The target was the RusA family crossover junction endodeoxyribonuclease of Megamonas funiformis.

Target sequence: MKEPITPTKEMLDRELQLILPIGKSVNHCYITTRNGIKILNKEAKQWFKTVEQIIKQEVLIQGWTKTELTKIVAEAKVYWKDYRTRDTNNLDKNLCDALEGIVLDNDCYLLIRWIDWEVDKNNPRIELKIRVFNPKKDKWIFLTEPLAGRYFSVNIENVAERKKKEG

Starting nanobody sequence: EVQLVESGGGLVQPGGSLRLSCAASGSINIPYFKAWYRQAPGKGRELVAGINSIGKTNYADSVKGRFTISRDNAKNTLYLQMNSLRPEDTAVYYCAFLLYDIGSLKASWYWGQGTLVTVSS

Co-folded model of the target and the binder:
Amino acid sequence: MKEPITPTKEMLDRELQLILPIGKSVNHCYITTRNGIKILNKEAKQWFKTVEQIIKQEVLIQGWTKTELTKIVAEAKVYWKDYRTRDTNNLDKNLCDALEGIVLDNDCYLLIRWIDWEVDKNNPRIELKIRVFNPKKDKWIFLTEPLAGRYFSVNIENVAERKKKEG
Amino acid sequence: EVQLVESGGGLVQPGGSLRLSCAASGSINIPYFKAWYRQAPGKGRELVAGINSIGKTNYADSVKGRFTISRDNAKNTLYLQMNSLRPEDTAVYYCAFLLYDIGSLKASWYWGQGTLVTVSS
């Protein structure tokens, strides 16, 4: 994986908005042939064909240029057709595959963030807001100073040195 | 079933204007794209203007600045305002919707019958 480039201000201002049909989870996209080879099932093939068609038209109409060596954030909201238990993480692989080669060069730079889910029986869909990773907006804060001492304030003293002194 | 009906075509002099309309009827699922295409005699069908679900538009270079696509979602109607018309704009103009069918998982193009625009002295 190559080091990402530093985005320009113009790149940071671009956004691509996509509405995609809900695909099958990765666990349900493949069948195994008699020779042991995994191939996409009919519904998965149709989903990728449909989604490719949509994404290609949207990048043209919205003026998105495929990125190279650039971290990309995709904020996602899914509208399920009903309230049956589902896991949004099962959609990630297919979304990454569908965006790769059209929106960005390689999905290793793609960061999918599931923001919310809802139910819409009449119009199940995935809404994506895609943008370049912005170091100021997307800054990672881990163990903020007020909390770091409280959660990891374990004094890991040299136990071996204590035992030698005591014993 | 979705049906698209175009209107507003006709004969116009160079430099004139026309407004095309496309009325959509029937059950419409997710309309990903709505567009106007045109086809001159003996030539392939080409995109003139498109508008997506969030209102972003795209135009063929030959019509930029002269044509404006717009929509009225409440009336399920698509428009094309054509100004500063030229003889090379002469064509049959088609309304087209890219619609997603939840049951089949297919996105399919639906086409109207076309309306003739003739730009001539």

All structures and changes in binding were predicted by computation rather than measured.

## Trial 1: positions 57, 105 and 109

The first trial combined Thr57→Leu + Leu105→Met + Trp109→Leu in the binder (numbered sequentially). Leu105 had rested against target Glu43, its backbone hydrogen-bonded to Thr50, while Thr57 grazed target Ile61 and Trp109 grazed Gln53 and Gln57. The predicted affinity trailed far behind that of the starting design, which remained the baseline. No reliable pose emerged, and the loss could not be assigned to any one replacement.

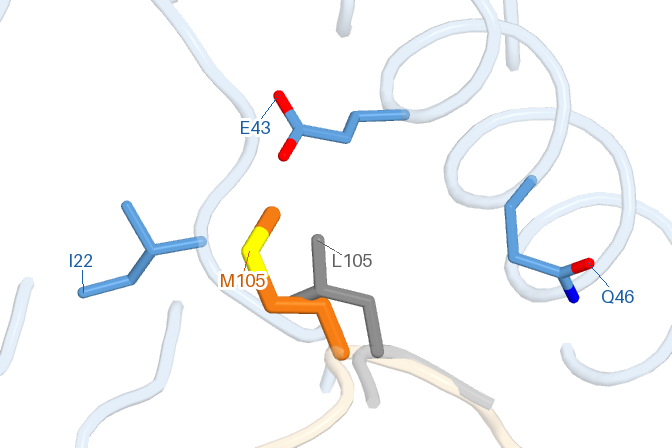
Leu105→Met, with the old side chain gray, the new one orange, and target Ile22, Glu43 and Gln46 blue. These views use one predicted model apiece and draw its polar contacts as dashes; the text follows the consensus of the predictions, so the two can differ.

## Trial 2: position 32

Tyr32→Leu replaced a CDR1 residue that lay against target Ile19 and Ile54 and hydrogen-bonded to the Ile19 backbone. The variant was predicted to associate far less readily than the baseline. It could not be placed with confidence, perhaps because leucine lacks tyrosine's reach and hydroxyl group.

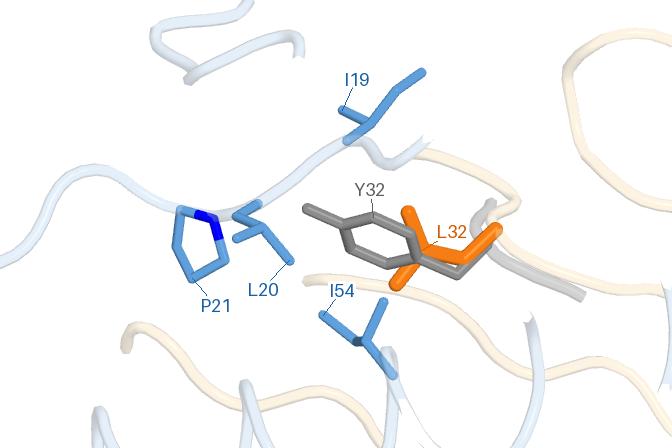
Tyr32→Leu beside target Ile19, Leu20, Pro21 and Ile54.

## Trial 3: position 98

Leu98→Asp introduced an acid where CDR3 had met target Gln53. Computed binding fell sharply from the baseline. No dependable pose was found, but a short, negatively charged side chain may have been costly to withdraw from water here.

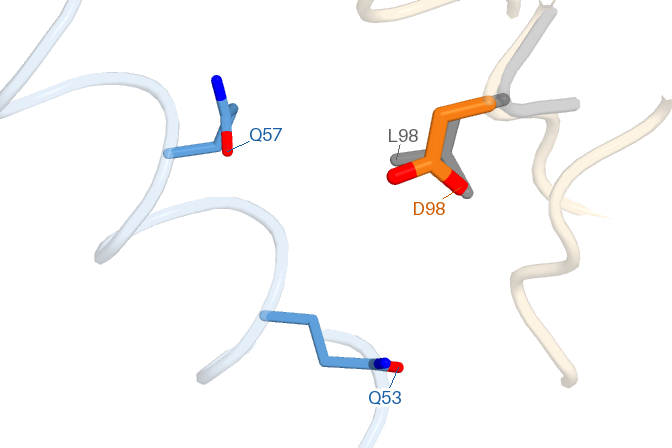
Leu98→Asp with target Gln53 and Gln57.

## Trial 4: position 106

Lys106→Gly removed a CDR3 side chain that leaned on target Gln46. Modelling placed the variant below the baseline. Gly106 only brushed target Pro21 and Thr50, while binder Tyr32 lost its hydrogen bond to Ile19 and binder Ile102 left Pro124. Glycine's flexibility may have unsettled the loop.

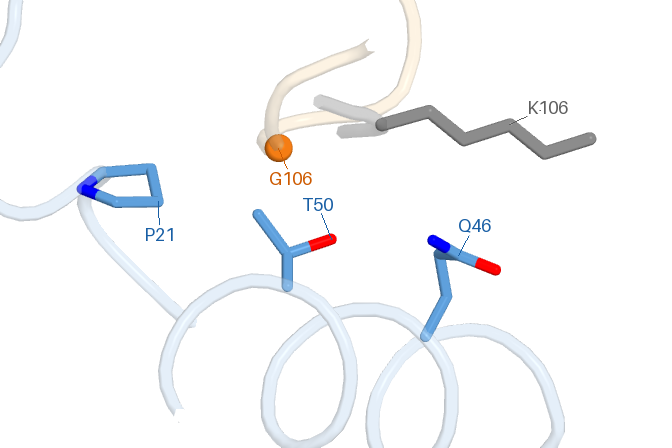
Lys106→Gly near target Pro21, Gln46 and Thr50.

## Trial 5: position 32

Tyr32→Met again removed the ring contacting target Ile19 and Ile54. The prediction was a loss against the baseline, though milder than with leucine. The pose was again uncertain. Flexible methionine might have fitted somewhat better, but neither side chain could reproduce tyrosine's hydrogen bond.

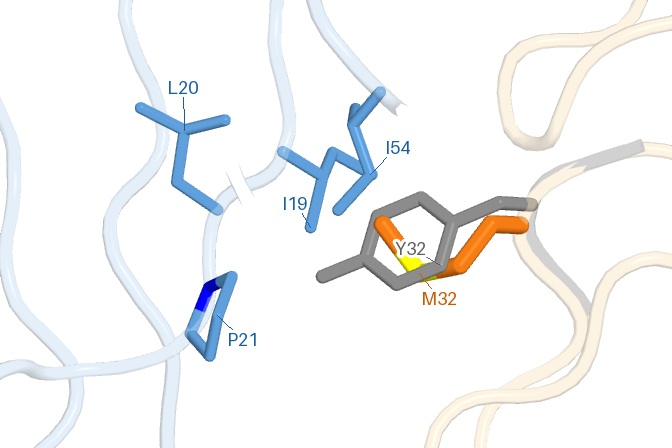
Tyr32→Met beside target Ile19, Leu20, Pro21 and Ile54.

## Trial 6: position 58

Asn58→Ile altered a CDR2 residue lying against target Ile61. The predicted affinity exceeded that of the baseline, and the replacement was carried forward. Ile58 kept the same partner, and binder Ile30 gained contact with target Ile19. A branched hydrocarbon probably matched the nonpolar Ile61 better than a polar amide had.

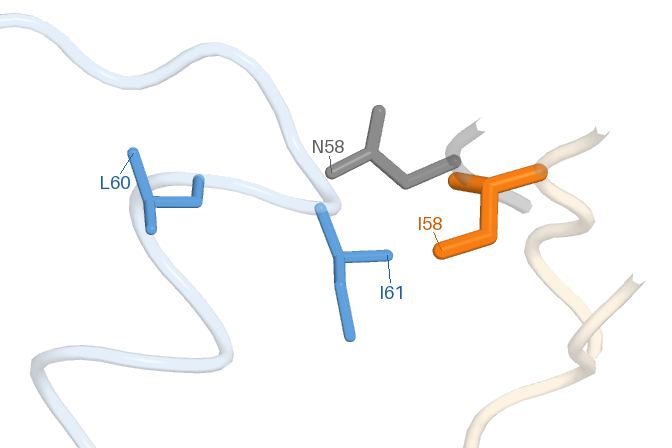
Asn58→Ile with target Leu60 and Ile61.

## Trial 7: position 103

Gly103→Phe added a ring at a CDR3 position with no persistent target contact. The variant was expected to bind less readily than the baseline. Phe103 found no steady partner either, and binder Ile58 parted from target Ile61. In this pose, the added bulk seemingly disturbed the fit without compensation.

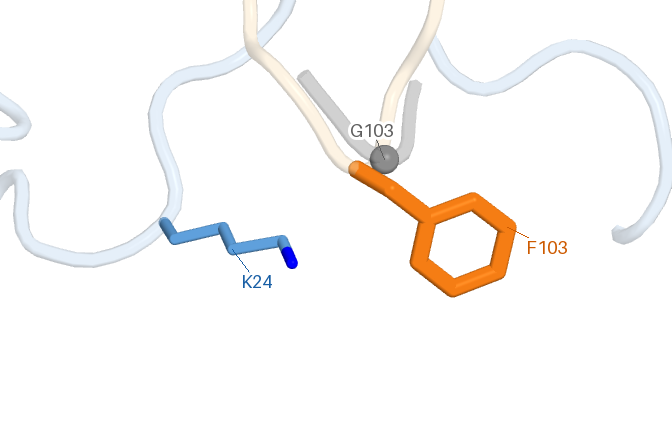
Gly103→Phe with target Lys24.

## Trial 8: positions 31, 54 and 98

This trial combined Pro31→Leu + Ile54→Leu + Leu98→Lys, one in each CDR. Binder Pro31 had lacked a steady partner, binder Ile54 had contacted target Gln17, and Leu98 by now only skimmed target Gln53 and Gln57. Predicted binding went up, and all three replacements entered the baseline.

The binder shifted on the target. Leu31 settled against target Ile19 and Ile54, Leu54 stayed on Gln17, and Lys98 hydrogen-bonded to Gln53. Binder Tyr100 now met target Ile54 and Gln57, hydrogen-bonding to the latter, whereas binder Ile30 and Tyr32 let go of Ile19. Leucine plausibly took over the nonpolar patch from Tyr32, and lysine offered a long hydrogen-bond donor that aspartate could not, but no single contribution was isolated.

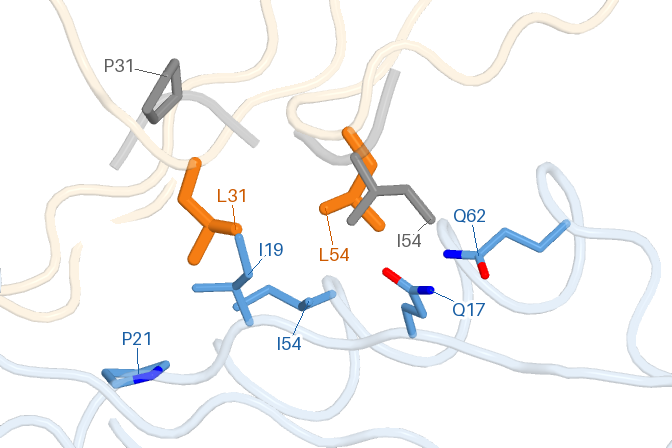
Binder Ile54→Leu + Pro31→Leu with target Gln17, Ile19, Pro21, Ile54 and Gln62.

## Trial 9: position 33

Phe33→Val shortened a CDR1 side chain spanning target Gln57 and Ile61. The calculation put the variant far below the baseline. Val33 reached only Gln57; binder Lys98 lost its bond to Gln53, and Tyr100 its packing against Gln57. New contacts from binder Leu54 to Ile19 and Tyr100 to Thr50 did not compensate, suggesting that the ring had braced the binder along the target helix.

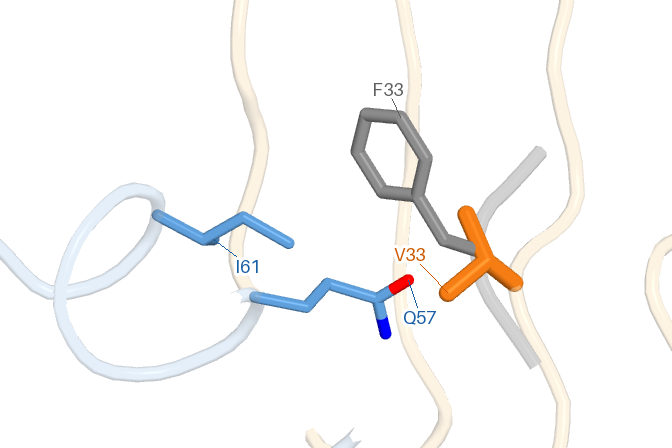
Phe33→Val beside target Gln57 and Ile61.

## Trial 10: positions 100, 104 and 107

Tyr100→Phe + Ser104→Gln + Ala107→Met all lay in CDR3. Tyr100 had contacted target Ile54 and hydrogen-bonded to Gln57, Ser104 had no regular partner, and Ala107 grazed target Gln53. The computed verdict was a loss relative to the baseline. Phe100 retained only Ile54, and the two enlarged side chains gained nothing. Binder Lys98 moved its hydrogen bond from Gln53 to Gln57, and Ile102 left target Pro124. The missing hydroxyl was a plausible cause, although it was not tested alone.

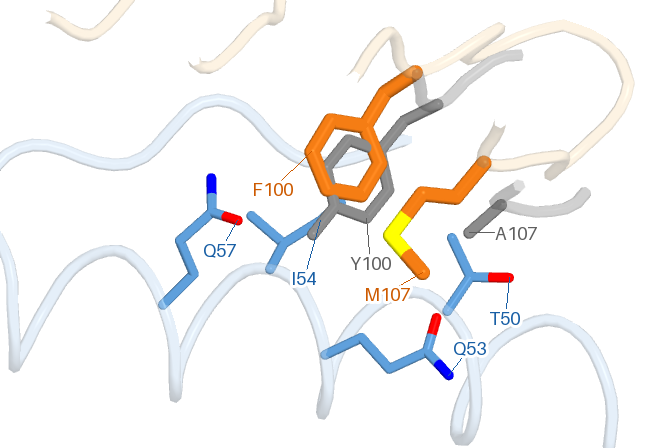
Tyr100→Phe + Ala107→Met with target Thr50, Gln53, Ile54 and Gln57.

## Trial 11: position 54

Leu54→Gln placed an amide where CDR2 rested on target Gln17. The modelled affinity fell far short of the baseline's. Gln54 still met Gln17, so the contacts did not explain the result. With isoleucine and leucine both accommodated, the position may have needed a nonpolar side chain.

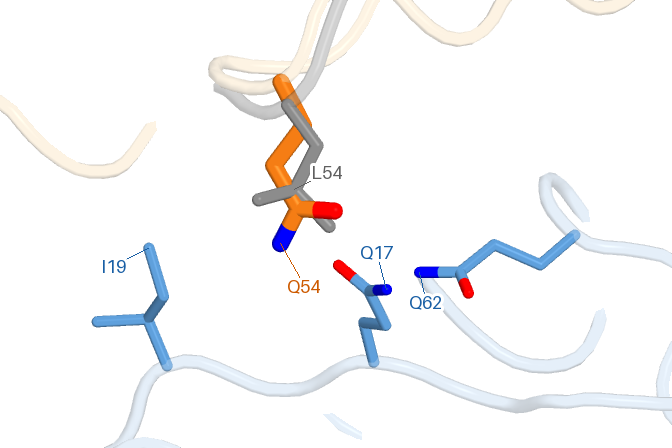
Leu54→Gln near target Gln17, Ile19 and Gln62.

## Trial 12: positions 31, 102 and 105

Leu31→Ile + Ile102→Asp + Leu105→Ala changed three nonpolar binder residues. Leu31 had covered target Ile19 and Ile54, and Ile102 target Pro21 and Pro124. Leu105 had met target Pro21, Gln46 and Trp47, with backbone hydrogen bonds to Gln46 and Thr50. The variant was predicted to associate less readily than the baseline.

Ile31 made no lasting contact, Asp102 kept only Pro124, and Ala105 lost Gln46. Binder Tyr32 picked up target Ile54 and Gln57, while Tyr100 exchanged Gln57 for Pro21. Reduced hydrophobic coverage probably contributed, though the three effects could not be separated.

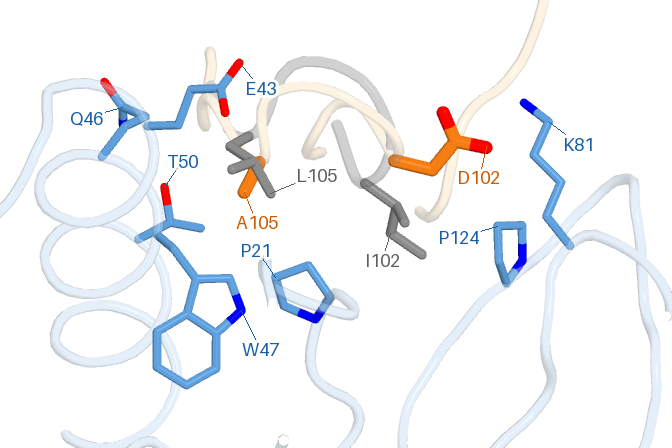
Leu105→Ala + Ile102→Asp amid target residues including Pro21, Gln46, Trp47, Thr50 and Pro124.

## Trial 13: position 103

Gly103→Phe was tried again on the current baseline, where the glycine still lacked a steady target contact. Predicted binding rose, and the replacement was kept. Phe103 lay against target Pro124, and binder Leu54 gained Ile19, although Leu31 lost target Ile54 and Asn52 lost target Ile61. Aromatic rings pair well with proline, and the shift in trial 8 had probably brought Pro124 within reach.

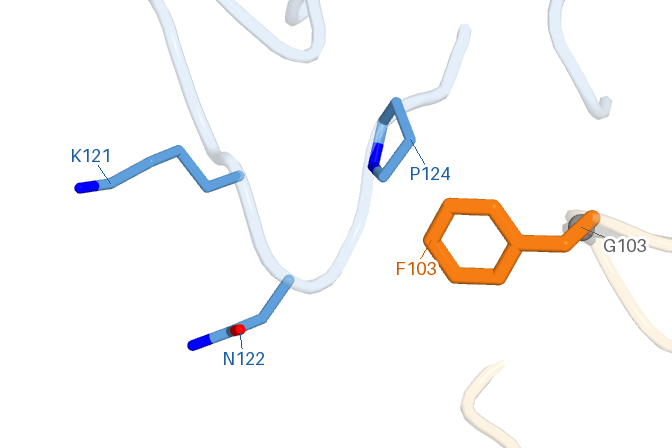
Gly103→Phe with target Lys121, Asn122 and Pro124.

## Trial 14: position 107

Ala107→Asp added a charge to a CDR3 residue in light contact with target Gln53. The prediction ranked it below the baseline. Asp107 merely skimmed target Thr50 and Gln53, and binder Tyr100 lost its packing against Gln57. The carboxylate may have given up hydration without gaining a hydrogen bond.

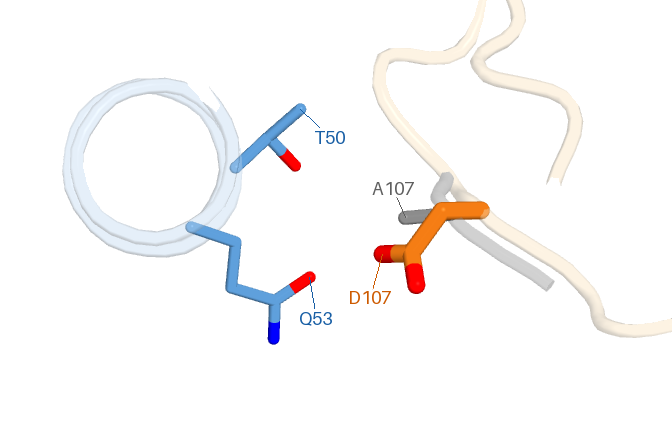
Ala107→Asp near target Thr50 and Gln53.

## Trial 15: position 29

Asn29→Ser altered a CDR1 residue without a consistent target partner. The prediction was essentially no change, and the baseline stood. Binder Asn52 regained target Ile61 and Tyr100 reached Thr50, but Ser29 itself remained unengaged, which probably explained the tolerance.

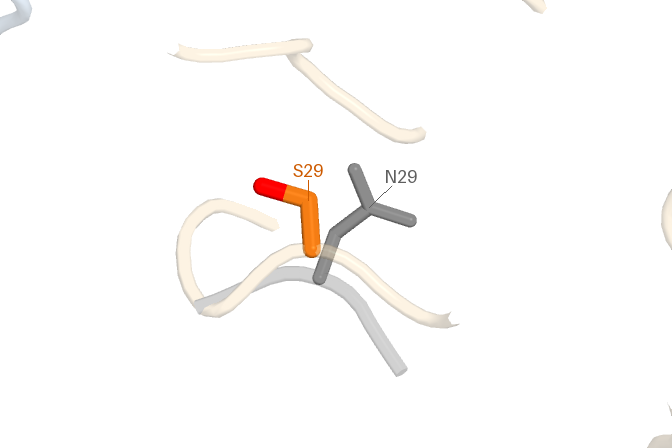
Asn29→Ser, with no target residue close enough to draw.

## The resulting design

The best design came from trial 13 and carried Pro31→Leu + Ile54→Leu + Asn58→Ile + Leu98→Lys + Gly103→Phe. It was predicted to bind far better than the starting nanobody, through a confidently modelled interface.

Final sequence: EVQLVESGGGLVQPGGSLRLSCAASGSINILYFKAWYRQAPGKGRELVAGINSLGKTIYADSVKGRFTISRDNAKNTLYLQMNSLRPEDTAVYYCAFKLYDIFSLKASWYWGQGTLVTVSS

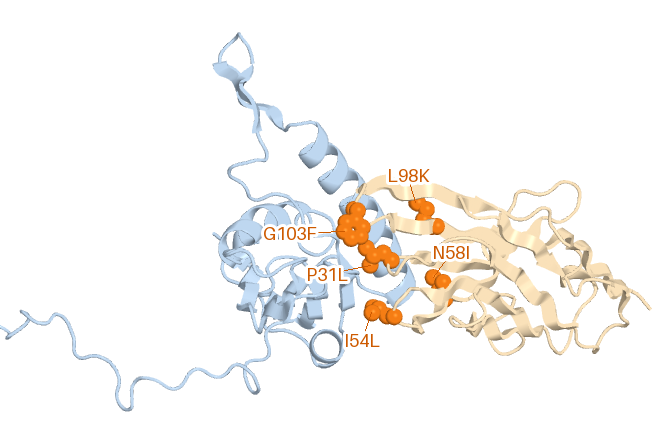
The final complex, with the target pale blue, the binder pale orange, and side chains differing from the start as orange spheres.

Along the target helix, the predictions favored a large ring at binder position 33 and a nonpolar residue at 58, both against Ile61. They also favored hydrogen-bonding side chains, with binder Asn52, Lys98 and Tyr100 meeting target Glu58, Gln53 and Gln57, respectively. On the neighboring strand, leucines at binder positions 31 and 54 covered Ile19. In CDR3, hydrophobic Ile102, Phe103 and Leu105 together covered target Pro21, Pro124 and Trp47, while the Leu105 backbone bonded to Gln46 and Thr50. Single replacements supported the preferences at 33, 54, 58 and 103; the others rested on contacts or combined replacements.

The predictions disfavored a small residue at binder position 33, a polar amide at 54, aspartate at 98 or 107, and glycine at 106. Some preferences appeared to depend on the pose: Tyr32 was hard to replace in the starting arrangement yet later surrendered its contacts, and Phe103 was favored only after the binder had shifted.